# Mutating a nanobody against a Thermodesulfobacteriota glutaredoxin

The target is glutaredoxin from Thermodesulfobacteriota: MQPSDIKLYALSTCSHCRNCKEFLAQCGFEYDCVDVDRLEPGERRQVLEEIKNINPNLSFPTLVIGDKVVIGFKKEEIQEILNSR

The starting nanobody, numbered sequentially along its chain: EVQLVESGGGVVQPGGSLRLSCAASGFTFSDYIMYWYRQAAGIERELIASISTGGTTWYVDSVKGRFTISRDNSENTMYLQMNSLRAEDTGLYYCTAEGVQPGPGSILVILEYWGQGTLVTVSS

Predicted complex (target, then binder):
Amino acid sequence: MQPSDIKLYALSTCSHCRNCKEFLAQCGFEYDCVDVDRLEPGERRQVLEEIKNINPNLSFPTLVIGDKVVIGFKKEEIQEILNSR
Amino acid sequence: EVQLVESGGGVVQPGGSLRLSCAASGFTFSDYIMYWYRQAAGIERELIASISTGGTTWYVDSVKGRFTISRDNSENTMYLQMNSLRAEDTGLYYCTAEGVQPGPGSILVILEYWGQGTLVTVSS
Repeated sequence: MQPSDIKLYALSTCSHCRNCKEFLAQCGFEYDCVDVDRLEPGERRQVLEEIKNINPNLSFPTLVIGDKVVIGFKKEEIQEILNSR
Repeated sequence: EVQLVESGGGVVQPGGSLRLSCAASGFTFSDYIMYWYRQAAGIERELIASISTGGTTWYVDSVKGRFTISRDNSENTMYLQMNSLRAEDTGLYYCTAEGVQPGPGSILVILEYWGQGTLVTVSS
């Protein structure tokens, strides 16, 4: 469990990832974001292995909220999880 | 069908050299970042070198100065020149390709492909 319970795995060129960032910011949630395509090669490959454990398809965005994982920008699902915590 | 086929492995004495090749097919090679990994017995596989779509290279410290990664986009082939080989370089060497493409619903997906490996043995 991270100190911040919201972590976003993204690609910096991904429009759905941008939309997810904008949604979290508009709602006032603090989150930790990792732009995987901006990581150095060693760290990038390690982070991709970590993502495979929670999202084997390696699709972006992948959002982690506490114990829950949301694959893709699913606004209603994200709101439901955040409202119930 | 995507294929990555490594070749060039073999048995070599310490201090010797080998050149590995990775022949690629079934995807647009020039759009993919290419990697070499190695795996010694009983150890997790280790990223040792990478080369970007634009030709920028990266090496892990243990091979820097001894190994050279390169690519030939016209031949869809990546290479690893291994010089000054040591016993600890013994292992199964894999090539890996990493690309990005659109997935269902306009998401982006990282694709990765792995070869089956070529064995390098450095022994007296």

All structures and binding effects here are computed predictions, with nothing measured in the lab.

## Round 1: W58S and L108I

With W58S in CDR2 and L108I in CDR3, predicted binding is much weaker than for the start. The binder's Trp58 normally rests on target Pro41, while its Leu108 fits against target Leu11 and Cys14 and pairs backbones with Phe60. The variant cannot be placed reliably. Serine gives up a broad aromatic face and isoleucine branches closer to the backbone, so either could be responsible.

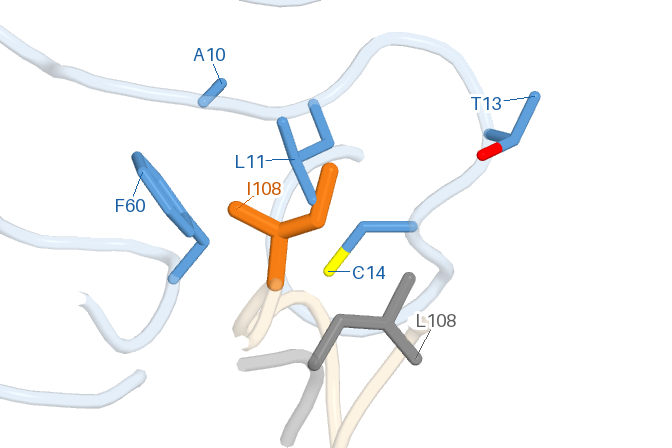
L108I overlaid on the earlier pose, with the old side chain gray, the new one orange and target residues, including Leu11, Cys14 and Phe60, blue. Each close-up shows one of several predicted models, with close polar atoms joined by dashes; some don't hold up in repeat predictions, and the text doesn't count them.

## Round 2: W58I and I107T

W58I with I107T scores far below the start, and its binding geometry is uncertain. Isoleucine keeps position 58 hydrophobic but offers target Pro41 no flat ring. In CDR3, threonine adds polarity where Ile107 lies against target Ser59. The two effects cannot be separated.

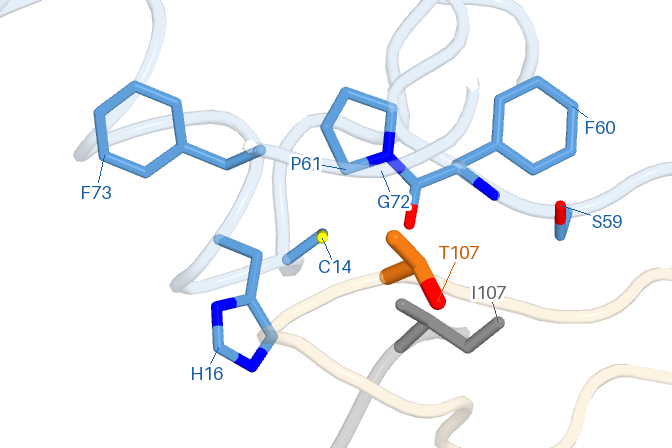
I107T overlaid on the earlier pose, near target His16, Ser59 and Phe60.

## Round 3: W58Y and E112V

The modelled interaction gets weaker with W58Y and E112V. Tyrosine keeps the contact with target Pro41. The binder's Glu112, in CDR3, forms salt bridges with target Arg45 and Lys52, whereas valine just leans on Arg45. The cost may come from the smaller ring, or from valine burying too little surface to repay the lost bridges.

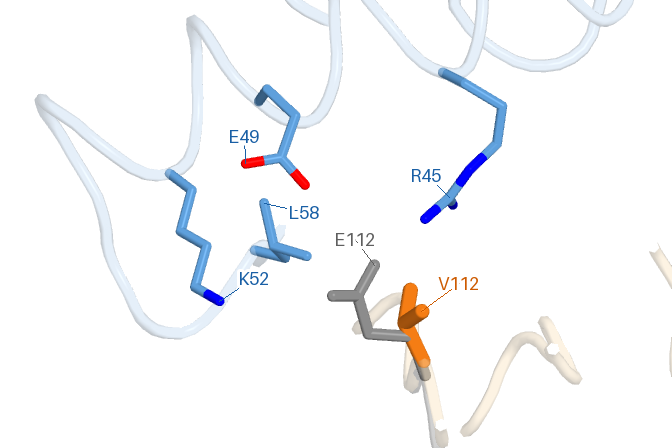
E112V beside target Arg45, Glu49, Lys52 and Leu58.

## Round 4: W58R and S106R

Combining W58R and S106R makes the nanobody much less likely to bind, by the model. Its Ser106 originally touches target His16 and makes a backbone hydrogen bond there, while its Trp58 covers target Pro41. No dependable complex emerges, but long, charged arginines plausibly suit these close contacts poorly.

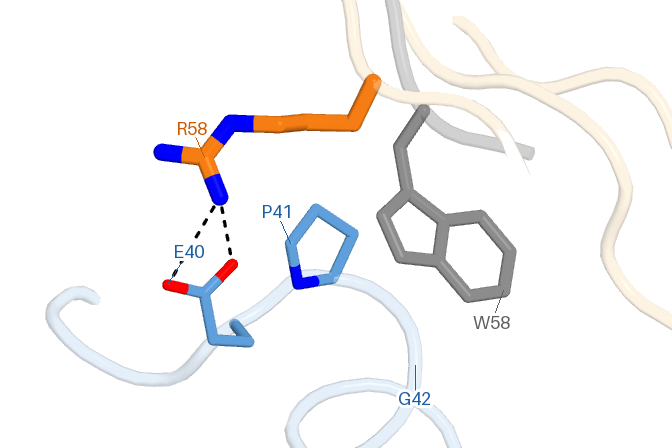
W58R near target Glu40, Pro41 and Gly42.

## Round 5: I107T and E112K

The I107T and E112K variant badly underperforms the start in silico and has no clear docking position. Lysine reverses the charge facing target Arg45 and Lys52, which could turn attraction into repulsion. Threonine beside target Ser59 also features in round 2's large drop, so it may contribute.

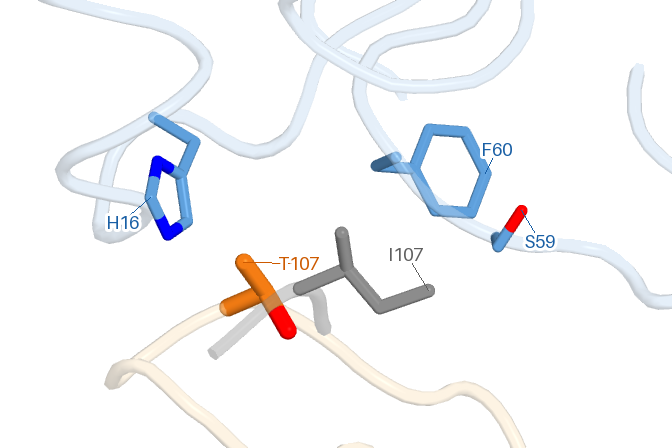
I107T superimposed on the earlier pose, with target His16, Ser59 and Phe60.

## Round 6: V109A and E112D

Predicted binding falls sharply with V109A and E112D. Both shorten CDR3 side chains: alanine offers target Ser59 less surface, and aspartate keeps the charge with less reach toward target Arg45 and Lys52. The predicted complex is too uncertain to show which matters.

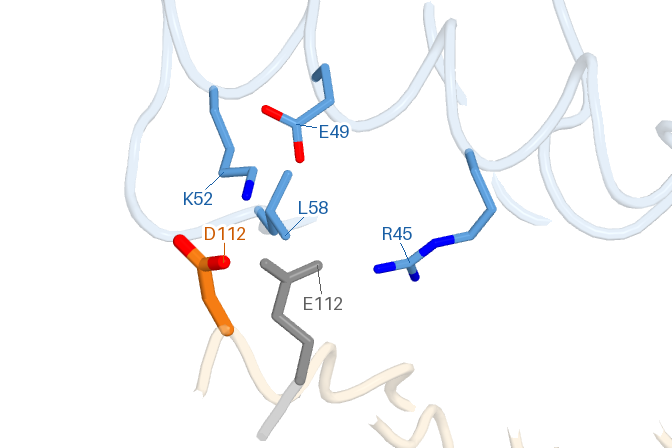
E112D overlaid on the earlier pose, near target Arg45, Glu49 and Lys52.

## Round 7: E98Q and G105T

E98Q plus G105T, both in CDR3, scores far below the start. Glutamine removes the charge behind Glu98's salt bridge to target Arg45. The binder's Gly105 makes a backbone hydrogen bond to target His16, and threonine may restrict the loop shape that allows it. Without a trustworthy structure, both explanations are tentative.

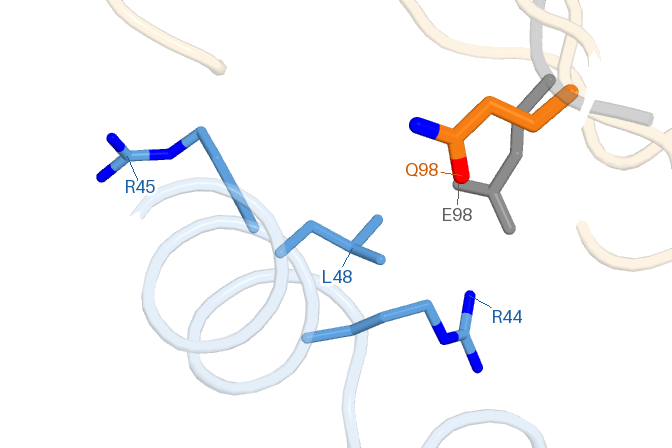
E98Q beside target Arg44, Arg45 and Leu48.

## Round 8: E98F and S106H

With E98F and S106H, the modelled interaction gets much weaker and no convincing arrangement appears. Phenylalanine cannot form the salt bridge to target Arg45, and histidine may crowd target His16. Both uncharged replacements at binder position 98 accompany large losses, suggesting that the acid matters, though neither is tested alone.

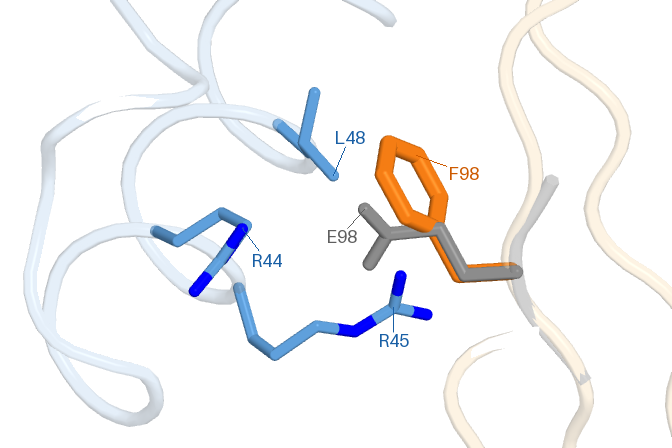
E98F overlaid on the earlier pose, near target Arg44, Arg45 and Leu48.

## Round 9: I107S and I110L

I107S with I110L underperforms the start in silico. In CDR3, Ile110 fills a hydrophobic patch of target Leu11, Leu48, Leu58 and Phe60. Leucine keeps the backbone bond to Leu58 but loses Leu11 and Leu48. The binder's Ser107 only grazes the target, and its Val109 loses contact with target Ser59. Binder Ser106 gains packing and a backbone bond with target Phe73, apparently too little to compensate.

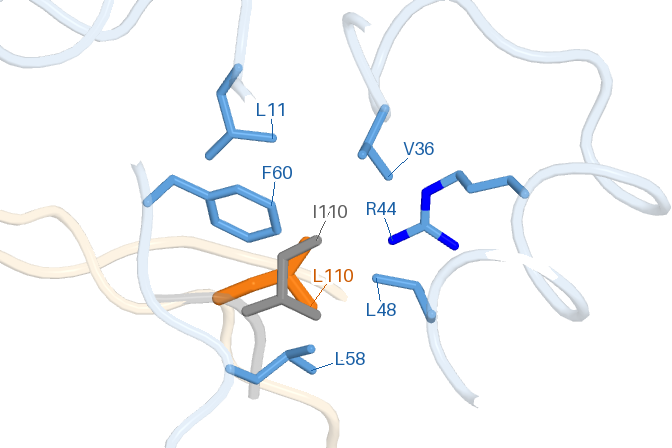
I110L among target Leu11, Leu48, Leu58 and Phe60.

## Round 10: W58Q and I110F

By the model, W58Q and I110F make binding far less likely. Glutamine takes the aromatic ring away from target Pro41, and phenylalanine may be too bulky for the patch around target Leu48 and Phe60. The variant's own contacts cannot be read reliably.

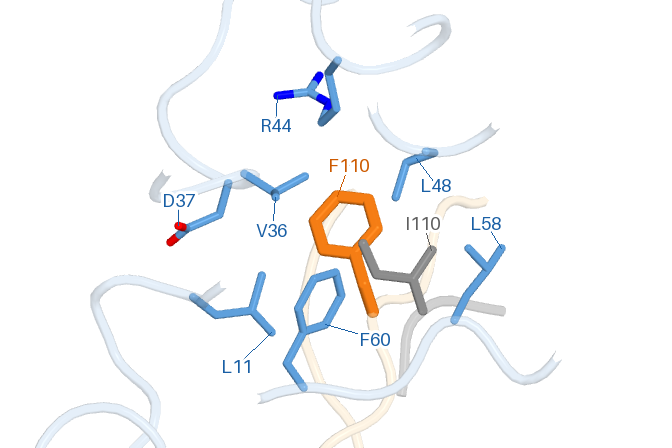
I110F near target Leu11, Leu48, Leu58 and Phe60.

## Round 11: I33L and E112I

Predicted binding is stronger with I33L and E112I, and both carry forward in the best design so far. In CDR1, residue 33 skims target Arg44 before and after. Ile112 gives up the salt bridges for light contact with target Arg45, Leu48 and Leu58, and removes a negative charge near target Glu49. Target Arg45 also switches its hydrogen bond from binder Tyr37 to Thr96.

Less repulsion and more hydrophobic reach than round 3's valine could explain the gain, but Leu33 may share the credit.

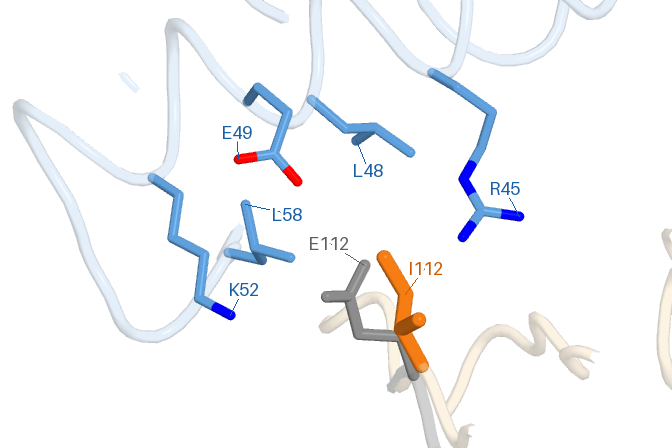
E112I beside target Arg45, Leu48, Glu49, Lys52 and Leu58.

## Round 12: L33D and I110V

L33D with I110V scores below the best design so far. Asp33 gains a salt bridge to target Arg44, while Val110 keeps its backbone bond but loses side-chain contact with target Leu11 and Leu58. The new ion pair may not repay the lost packing, or the cost of stripping water from aspartate.

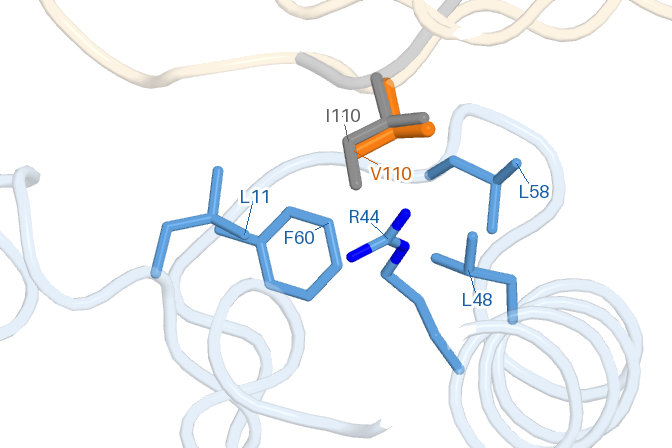
I110V among target Leu11, Leu48, Leu58 and Phe60.

## Round 13: E98D and V100I

The modelled interaction gets stronger with E98D and V100I, so both join the best design so far. Asp98 bridges target Arg44 and Arg45, as glutamate does in the round 11 design, and Ile100 keeps valine's contact with target Leu11. The gains lie elsewhere: binder Leu33, Tyr35 and Thr96 now press against target Arg44, Pro41 and Arg45, respectively. The shorter acid may draw this target helix closer, though the larger Ile100 could also help.

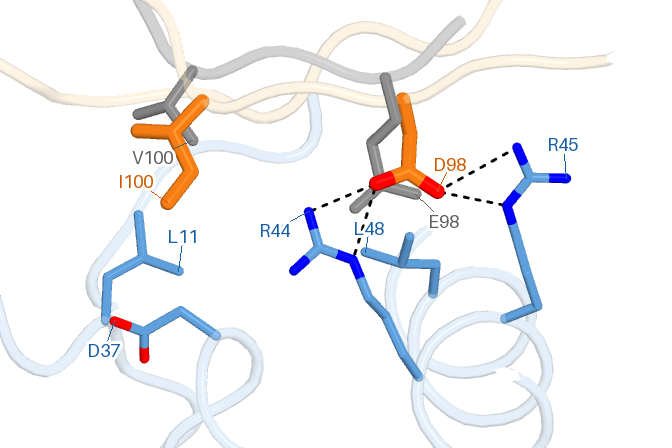
E98D and V100I with target Leu11, Arg44 and Arg45.

## Round 14: G99Q and G105Q

G99Q and G105Q leave predicted binding much weaker than for the best design so far. Gln99 loses glycine's glancing contact with target Arg44. Meanwhile, Gln105 makes a backbone hydrogen bond to target His16 that Gly105 no longer holds, and binder Tyr35 gains a hydrogen bond to target Arg44. These contacts don't explain the drop; perhaps CDR3 needs glycine's backbone freedom.

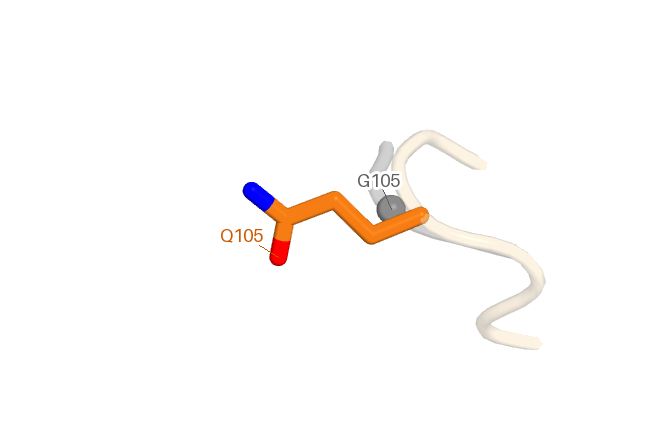
G105Q, with no target residue near enough to draw.

## Round 15: L33I and T96V

The L33I and T96V variant scores far below the best design so far and finds no reliable placement. Valine resembles threonine in shape but lacks its hydroxyl, probably costing the hydrogen bond to target Arg45. Ile33 is tolerated in the start, though here it could forfeit leucine's packing against target Arg44.

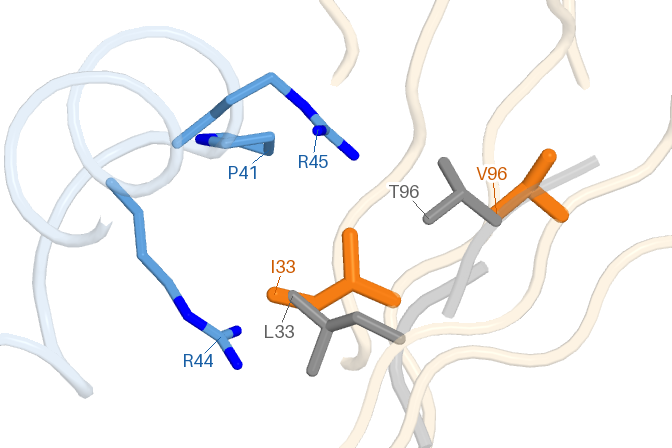
L33I and T96V near target Pro41, Arg44 and Arg45.

## Round 16: I110F and I112Y

With I110F and I112Y, the nanobody is much less likely to bind, by the model. The two isoleucines share target Leu48, with Ile110 also meeting target Phe60 and Ile112 target Leu58. Two aromatic rings may overfill this space, although the complex is too uncertain to confirm a clash.

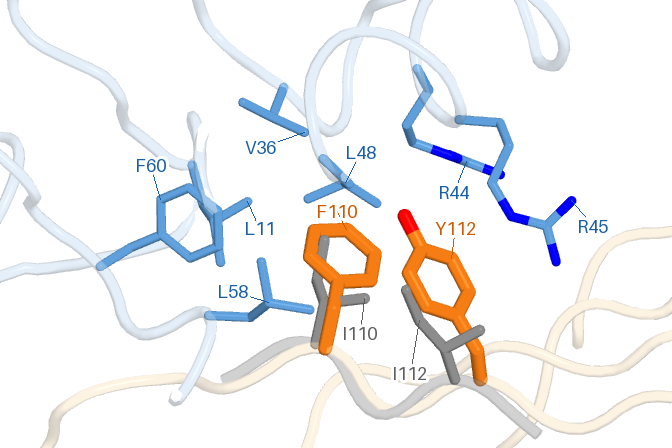
I110F and I112Y near target Leu48, Leu58 and Phe60.

## Round 17: D98E and I107P

D98E with I107P underperforms the best design so far in silico. Glutamate still bridges target Arg44 and Arg45, but the packing that binder Leu33, Tyr35 and Thr96 gained in round 13 disappears. That supports the idea that the shorter acid tightens the fit. Proline loses a faint contact with target Ser59 and constrains the backbone, so it may also cost something.

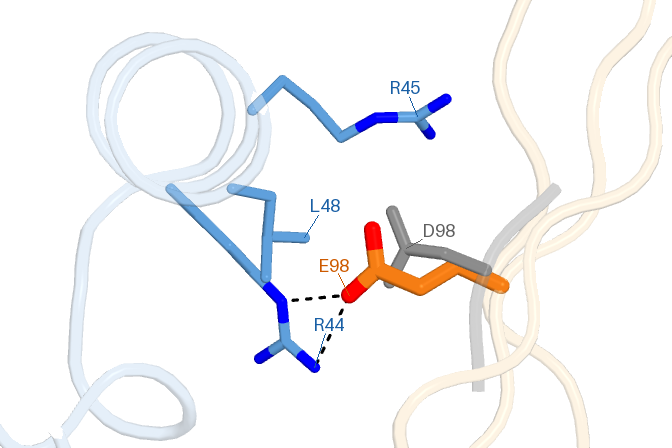
D98E beside target Arg44, Arg45 and Leu48.

## Round 18: A97K and D98E

Predicted binding drops steeply with A97K and D98E, leaving no well-defined complex. The binder's Ala97 hydrogen-bonds to target Arg45 through its backbone, and lysine adds bulk and positive charge nearby. Because other variants dock with Glu98, Lys97 is the likelier main cause.

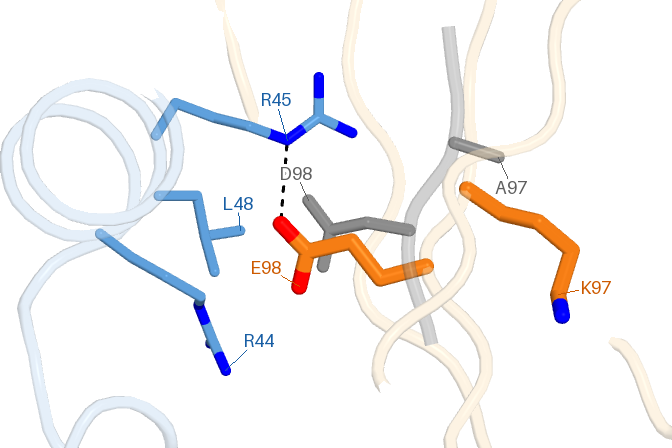
D98E and A97K near target Arg44, Arg45 and Leu48.

## Round 19: L108F and I112D

L108F plus I112D scores far below the best design so far. Phe108 keeps target Cys14 and the backbone bond to Phe60 but loses Leu11. Asp112 trades packing against target Leu48 and Leu58 for salt bridges to Arg45 and Lys52, close to the like-charged Glu49. Target Arg45 regains its hydrogen bond to binder Tyr37 but loses packing with Thr96. The added polar contacts seem a poor exchange for the hydrophobic ones.

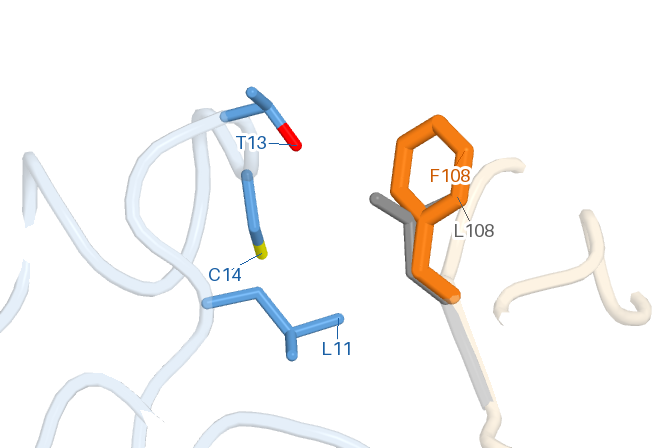
L108F beside target Leu11, Thr13 and Cys14.

## The best design

The round 13 design, carrying I33L, E98D, V100I and E112I, is the best overall, with much stronger predicted binding than the start and a confidently modelled interface.

Its sequence: EVQLVESGGGVVQPGGSLRLSCAASGFTFSDYLMYWYRQAAGIERELIASISTGGTTWYVDSVKGRFTISRDNSENTMYLQMNSLRAEDTGLYYCTADGIQPGPGSILVILIYWGQGTLVTVSS

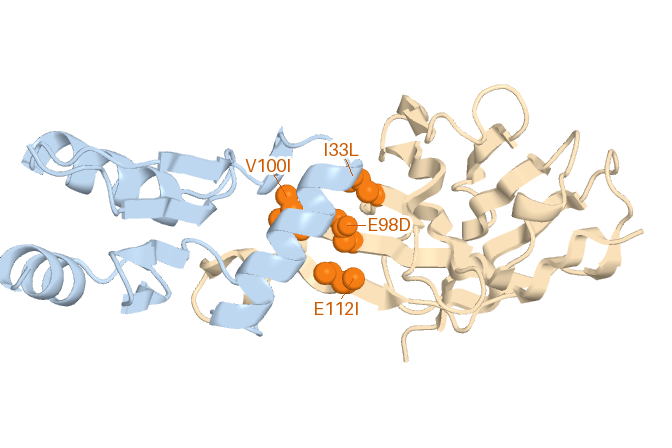
The whole final complex, with the target pale blue, the binder pale orange and side chains that differ from the start as orange spheres.

## What this target wants from a binder

The predictions favor a CDR3 that pairs backbones with the target and covers its hydrophobic patch with aliphatic side chains. Binder Leu108 and Ile110 hydrogen-bond to target Phe60 and Leu58, respectively. Together with binder Ile100, Val109 and Ile112, they cover target Leu11, Cys14, Leu48 and Leu58 through Phe60.

At target Arg44 and Arg45, the model favors a short acid at binder position 98, a hydroxyl at 96, alanine at 97 and leucine at 33. Target Pro41 sits against binder Tyr35, Leu47, Ser50 and Trp58, and every variant replacing that tryptophan scores lower.

Because the mutations come in pairs, these preferences are inferences. They argue against removing the acid at 98, adding positive charge near the target arginines, putting aromatic rings at 108, 110 or 112, replacing the glycines at 99 and 105 together, or trading close hydrophobic packing for extra salt bridges.